# Fitting a helical minibinder to a phasin family protein

How does a small protein grip a long, oily surface? This site on a phasin family protein is built mainly from helices rich in valine, methionine, alanine and aromatic residues. Such side chains offer few hydrogen bonds, so a binder must match their shape while keeping its own polar groups satisfied.

Target sequence: MIKSFEDFQIVGKDNFDASVASVTAMTKGFQTMAAEMADYSRKALEESTKAVETVMAAKSVDKAVEAQQTFAKQAYEGYLGEMNKLGEIYLNAAKEAYKPFEAQLAQFNGKVAGK

Starting binder: DDDDDDDDETKKTKKSAVREIFNWAFDGLGAPKSAVLSMVSPASPNNPNPPAAEAVREVVVAFFKKARKEADKLERKALKKVDD

Co-folded model of the target and the binder:
């Protein structure tokens, strides 16, 4: 009987389509991460310029060091926040990449259960 | 000597602070290029694809090259102002 061969081809096509959709979702996630990094880096350069202006205006070693230390603390906190944002973007992309296989499994289970 | 203008110790400290601020802005804050490139690694190491990962890699590399040039320009301007 050729019915099982046709079923095999249908499952093979559905696996291919799910794989394409999964790669597309991960690609979109990677593009979102790149855009976020571009935005963060622009803001980081702006904040660096402001910190340098404060250093240049300082009238003493103590004030210049204080400006550098204030910048370093703010920069570190911003870096941790950015790493959290990138992690969230990655996890969301992974969830979106899994959805096509989840939908395929639901569709397959419905077909098998076929009541 | 050290009444009205920045003395040599203050200028040295300002130059060090400017260098550290821009080093942090580029190396510490711009997100490590290698970390992002690892996140966009190919689906298979012996596969010619995916083209989408390569396109993202090219955008990331070009962006960091541009950011590096801008940061270097700003650093040079700031260091010259400290000497003035």
């Amino acid at each position: 009987m050729i019915k099982s061969f046709e079923d095999f081809q249908i499952v093979g096509k559905d696996n291919f389509d799910a794989s394409v959709a999964s790669v597309t979702a991960m690609t979109k996630g990677f593009q979102t991460m790149a855009a976020e990094m571009a935005d963060y880096s622009r803001k980081a350069l702006e904040e660096s310029t402001k910190a340098v202006e404060t250093v240049m205006a300082a009238k003493s070693v103590d004030k210049a060091v204080e400006a550098q230390q204030t910048f370093a603390k703010q920069a570190y906190e911003g870096y941790l926040g950015e790493m959290n944002k990138l992690g969230e973007i990655y996890l969301n992309a992974a969830k979106e990449a899994y959805k096509p296989f989840e939908a395929q499994l639901a569709q397959f289970n419905g077909k098998v259960a076929g009541k | 000597d050290d009444d009205d203008d920045d003395d040599d110790e203050t200028k040295k400290t300002k130059k060090s602070a400017v260098r550290e601020i821009f080093n942090w802005a580029f190396d510490g804050l711009g997100a490590p290029k290698s970390a992002v490139l690892s996140m966009v690694s190919p689906a298979s190491p012996n596969n010619p694809n995916p083209p989408a990962a390569e396109a993202v890699r090219e955008v990331v590399v070009a962006f960091f090259k541009k950011a590096r040039k801008e940061a270097d320009k700003l650093e040079r301007k700031a260091l010259k102002k400290v000497d003035d």

The binder has two helices joined by a loop. Each variant is compared with the parent, the best design so far. All structures and effects on binding come from a model, and none has been tested experimentally.

## Leucine 29 to tyrosine, alanine 78 to valine, lysine 81 to glutamine

Predicted binding is essentially unchanged, and the parent stays. In helix 1, Tyr29 gives up leucine's contacts with target Tyr40 and Ala44. In helix 2, Val78 settles against target Val52 and Met56, while Gln81 largely lets go of Met56. These effects may cancel.

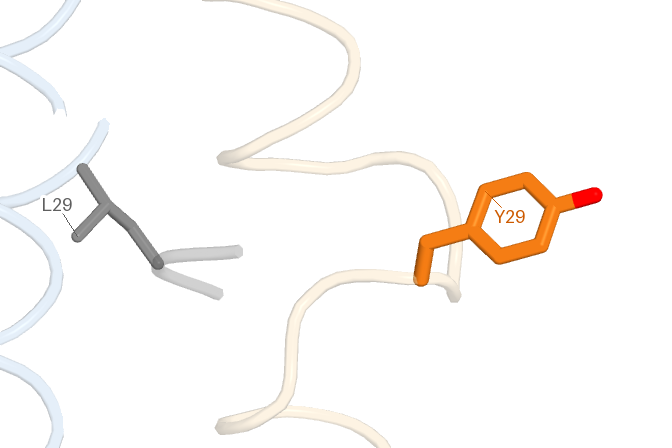
Leucine 29 to tyrosine, with the old side chain gray and the new orange; target residues, blue in close-ups, are too distant to appear. Throughout, dashed lines are the polar contacts of just the one model drawn; only those that persist from model to model count as bonds in the text.

## Aspartate 4 to isoleucine, isoleucine 21 to leucine, alanine 52 to serine

This variant is predicted to weaken binding and is dropped. The model cannot place it reliably, so its contacts are unknown. The parent's Ile21, in helix 1, nestles among target Ser48, Ala51, Val52 and Phe71. Shifting its branch might spoil that fit, but the other substitutions could also be responsible.

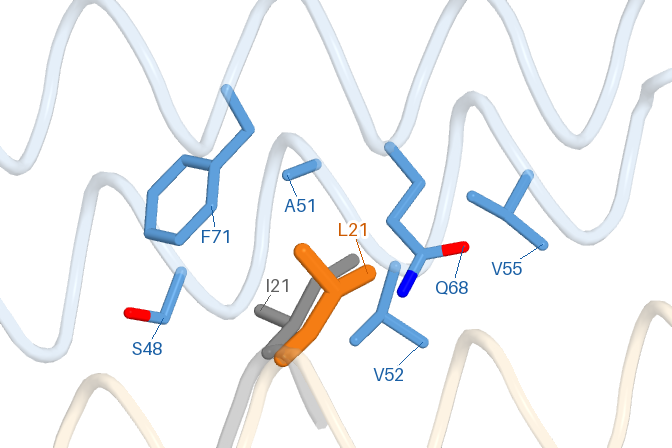
Isoleucine 21 to leucine, with target Ser48, Ala51, Val52 and Phe71.

## Alanine 25 to isoleucine, glycine 30 to leucine, methionine 39 to isoleucine

These helix 1 substitutions make no clear difference to predicted binding and are not kept. Ile25 reaches target Ala44 and Ser48, Ile39 trades target Met33 for Tyr90, and position 30 still has no lasting partner.

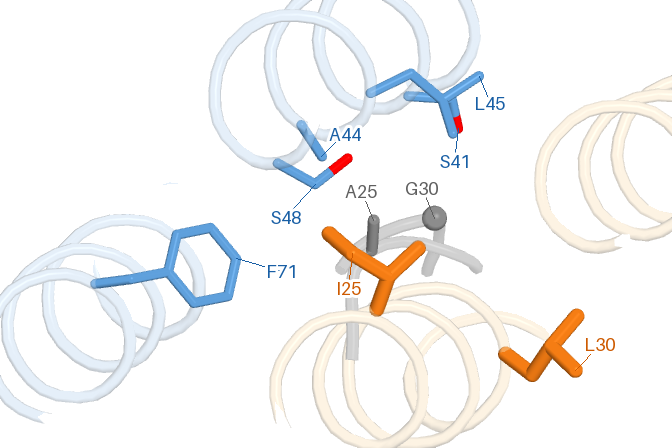
Alanine 25 to isoleucine and glycine 30 to leucine, with target Ala44, Leu45 and Ser48.

## Glutamate 9 to tyrosine, alanine 25 to isoleucine

The prediction stays level, so the parent remains. Tyr9 touches target Val61 as glutamate does, and Ile25 again meets target Ala44 and Ser48. Extra nonpolar contact evidently need not help.

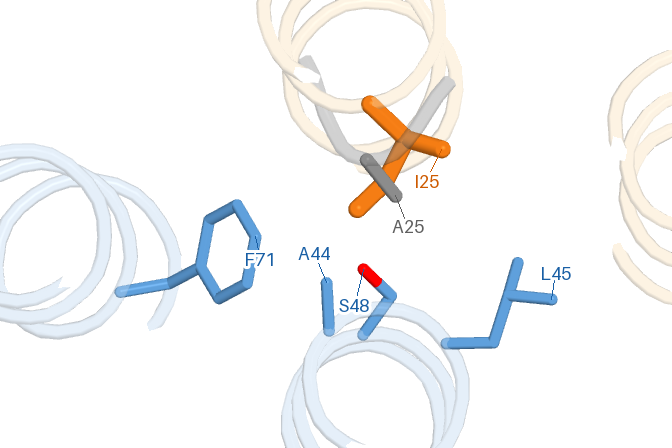
Alanine 25 to isoleucine, with target Ala44, Leu45, Ser48 and Phe71.

## Threonine 10 to leucine, tryptophan 24 to threonine

This helix 1 pair brings a predicted gain and becomes the parent. Where threonine only grazes the target, Leu10 rests against its Lys59, Ser60 and Val61. Thr24 keeps target Phe71 but releases Ala75 and Tyr76, and binder Ile21 picks up target Gln68. Leucine's longer reach may help, or losing the bulky indole may let the helix seat better.

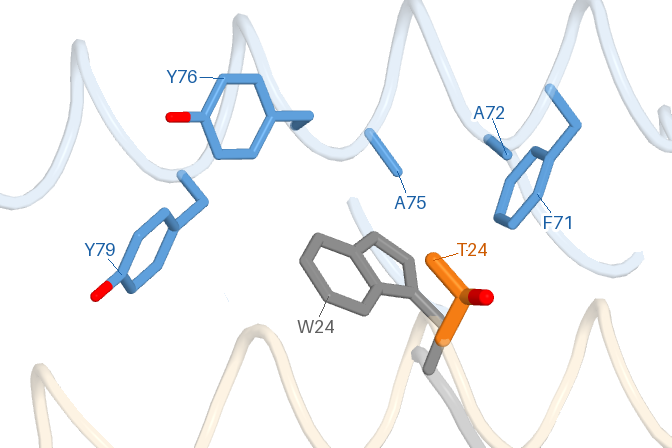
Tryptophan 24 to threonine, with target Phe71, Ala75 and Tyr76.

## Alanine 35 to proline, valine 40 to alanine, valine 56 to isoleucine

Predicted binding holds steady, and the variant is set aside. Pro35 retains target Met83. The shortened loop residue Ala40 leaves target Phe30, while Ile56 in helix 2 still touches that ring. Elsewhere, contacts both form and break.

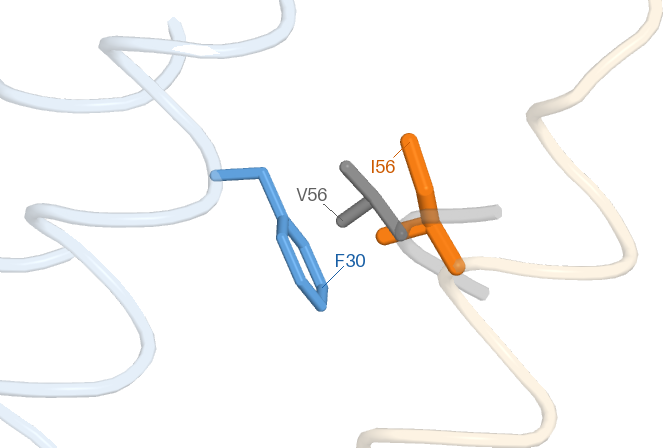
Valine 56 to isoleucine, with target Phe30.

## Proline 48 to asparagine

This loop substitution is neutral in the prediction and is not kept. Asn48 preserves contact with target Val23 and Met26 and adds a hydrogen bond to target Ser22. That bond may merely replace one with water.

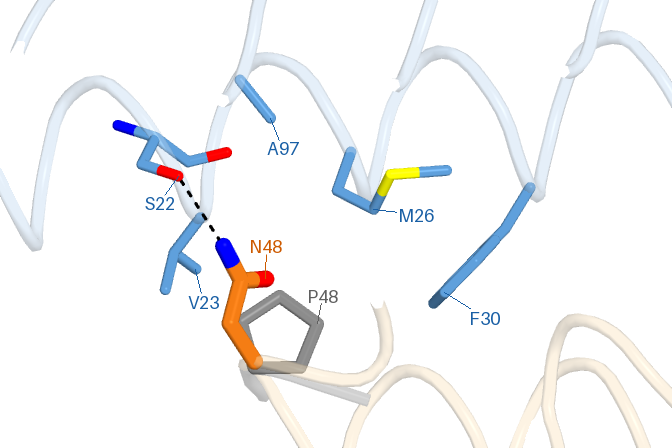
Proline 48 to asparagine, with target Ser22, Val23 and Met26.

## Alanine 35 to serine, alanine 53 to serine, valine 82 to alanine

The result is a predicted loss, so the parent stands. Ser35 in helix 1 loses target Met83, and Ser53 in helix 2 loses target Phe30, while the smaller Ala82 still touches target Met56. Hydroxyls plausibly suit these oily neighbors poorly, though no substitution is tested alone.

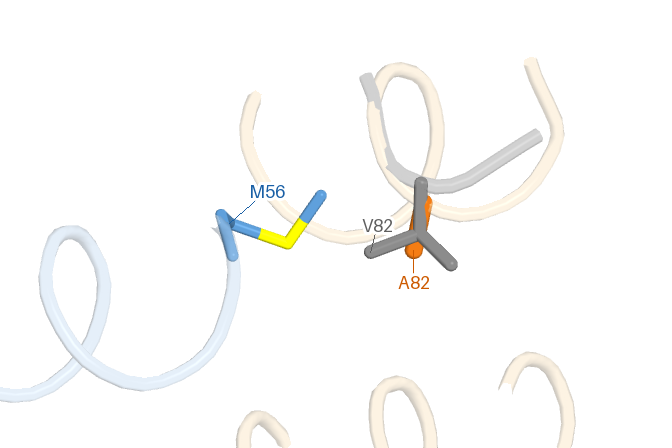
Valine 82 to alanine, with target Met56.

## Lysine 14 to glutamate, alanine 17 to phenylalanine

Binding is predicted to weaken, and both helix 1 substitutions are discarded. Lys14 hydrogen-bonds to the backbone of target Met56 and Ala58, whereas Glu14 only touches target Val55. A carboxylate cannot donate to backbone carbonyls, which may explain the loss. Phe17 adds target Ala64 and Val65 to alanine's Val55 and Gln68, but its own effect is unresolved.

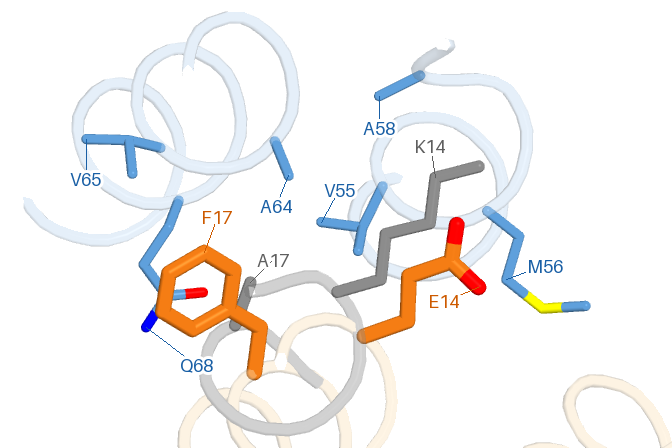
Lysine 14 to glutamate and alanine 17 to phenylalanine, with target Val55, Met56, Ala58 and Gln68.

## Threonine 13 to alanine, methionine 39 to leucine

No change in binding is predicted, and the parent is retained. In helix 1, Ala13 keeps target Val61, and Leu39 keeps target Met33 and Tyr90. Both positions appear tolerant of modest changes.

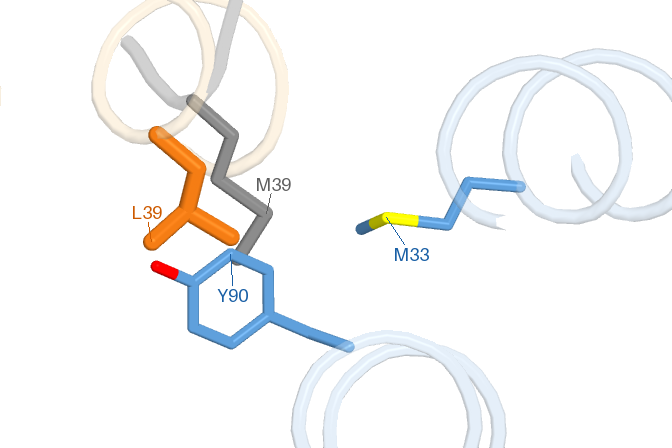
Methionine 39 to leucine, with target Met33 and Tyr90.

## Alanine 17 to glutamine, valine 40 to isoleucine, phenylalanine 63 to isoleucine

Together these are predicted to strengthen binding, giving a new parent. The longer Gln17 adds target Val65, and Ile40 stays on target Phe30. In helix 2, Ile63 keeps target Ala38 but exchanges Ser41 for Ala34 and Met37. Binder Lys33 and Val60 also gain target Met37. Closer packing around this methionine could explain the gain, although credit cannot be divided.

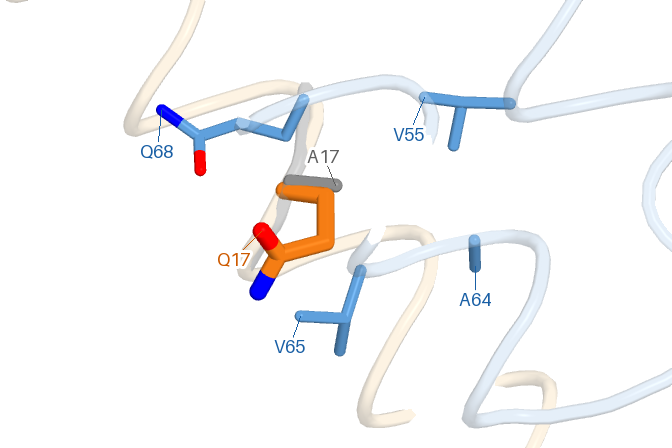
Alanine 17 to glutamine, with target Val55, Val65 and Gln68.

## Valine 36 to isoleucine

This single substitution yields a predicted gain and is carried forward. Ile36, late in helix 1, keeps target Met33 and Leu86 and also reaches Met37. Its extra carbon probably fills a hydrophobic gap, outweighing a lost hydrogen bond from the backbone of binder Gly28 to target Tyr40.

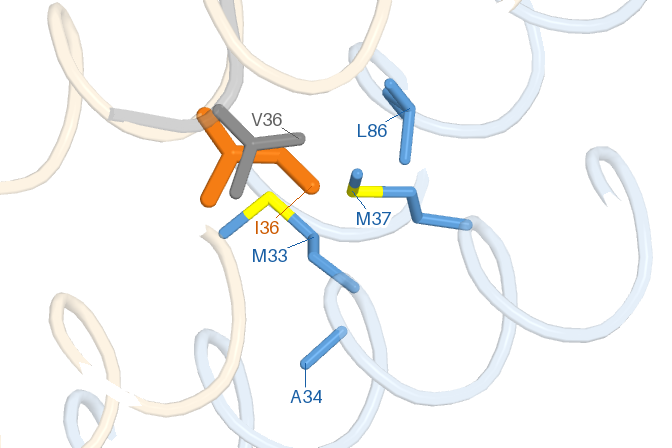
Valine 36 to isoleucine, with target Met33, Met37 and Leu86.

## Valine 18 to isoleucine

Here predicted binding hardly moves, so valine stays. Either side chain reaches from helix 1 to target Val52, and the added carbon finds no new partner.

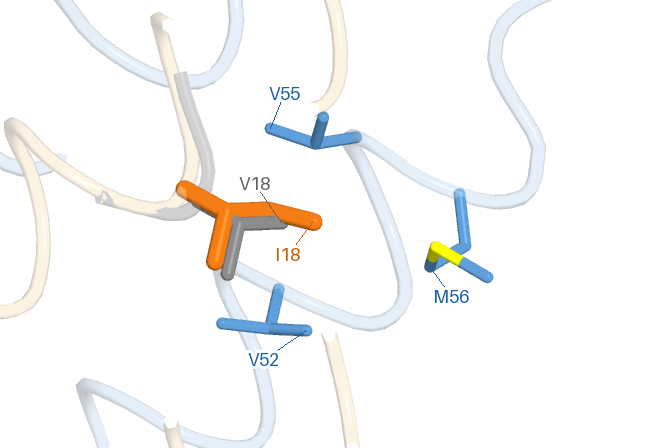
Valine 18 to isoleucine, with target Val52, Val55 and Met56.

## Lysine 14 to glutamine, glutamate 20 to asparagine

The variant ties with the parent in predicted binding and is not adopted. Gln14 hydrogen-bonds to the backbone of target Val55, Met56 and Ala58, suggesting that a neutral donor can replace lysine. Asn20, like glutamate, lies against target Gln68.

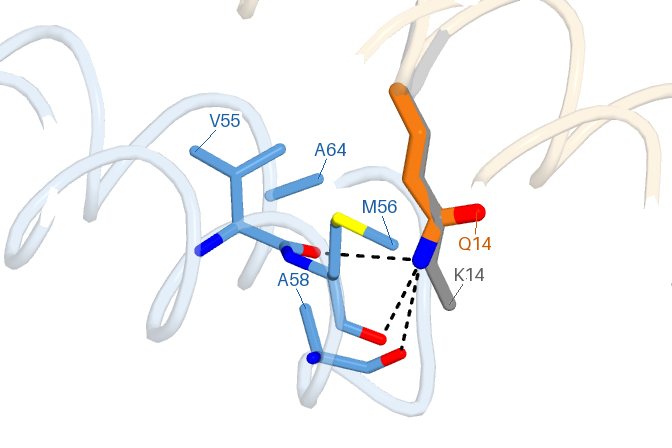
Lysine 14 to glutamine, with target Val55, Met56 and Ala58.

## Lysine 14 to glutamine, glycine 28 to isoleucine

Neither gain nor loss is predicted, and the parent continues. Gln14 bonds to the backbone of target Val55 and Met56. Further along helix 1, Ile28 meets target Tyr79, where glycine only brushes Tyr40, without evident benefit.

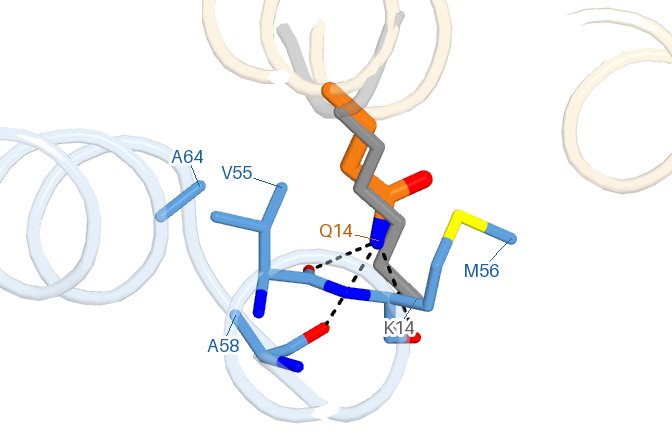
Lysine 14 to glutamine, with target Val55, Met56 and Ala58.

## Lysine 14 to glutamine, alanine 53 to phenylalanine

This pair is predicted to strengthen binding and is kept. Gln14 again bonds to the backbone of target Val55, Met56 and Ala58. In this parent, Ala53 has no stable partner, but Phe53 extends from helix 2 to target Met26, Thr27 and Phe30. Since the other Gln14 variants are neutral, the aromatic ring is the likelier source of the gain.

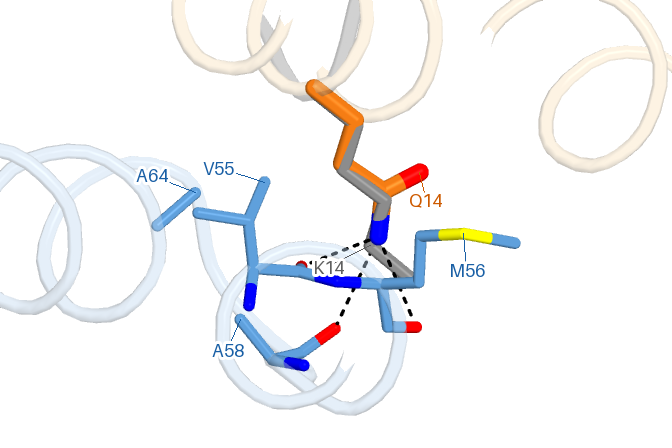
Lysine 14 to glutamine, with target Val55, Met56 and Ala58.

## The resulting design

That last variant is the best overall, with a confidently modelled interface and a large predicted gain over the start. It carries Leu10, Gln14, Gln17, Thr24, Ile36, Ile40, Phe53 and Ile63.

Final binder: DDDDDDDDELKKTQKSQVREIFNTAFDGLGAPKSAILSMISPASPNNPNPPAFEAVREVVVAIFKKARKEADKLERKALKKVDD

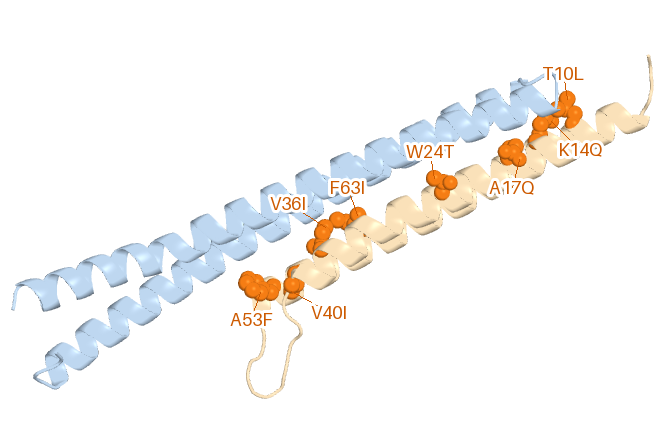
The final complex, with the target pale blue, the binder pale orange and the substituted side chains as orange spheres.

## What this target wants

The predictions favor fitted hydrophobic side chains around target Phe30, Met33 and Met37: isoleucine at binder position 36 most clearly, and probably phenylalanine at 53. Ile40 and Ile63 line the same surface, though their support comes from a combined variant.

Along binder helix 1, they favor keeping Ile21 against target Val52 and Phe71, with a hydrogen-bond donor, lysine or glutamine, at 14 facing the target backbone. Leu10 paired with a small residue at 24 also fares well, and glutamine suits 17.

Substitutions to avoid, each seen only in combination, are glutamate at binder position 14, leucine at 21 and serine at 35 or 53. Added bulk at 18, 25 or 28 shows no predicted benefit, so where a side chain fits appears to matter more than its size.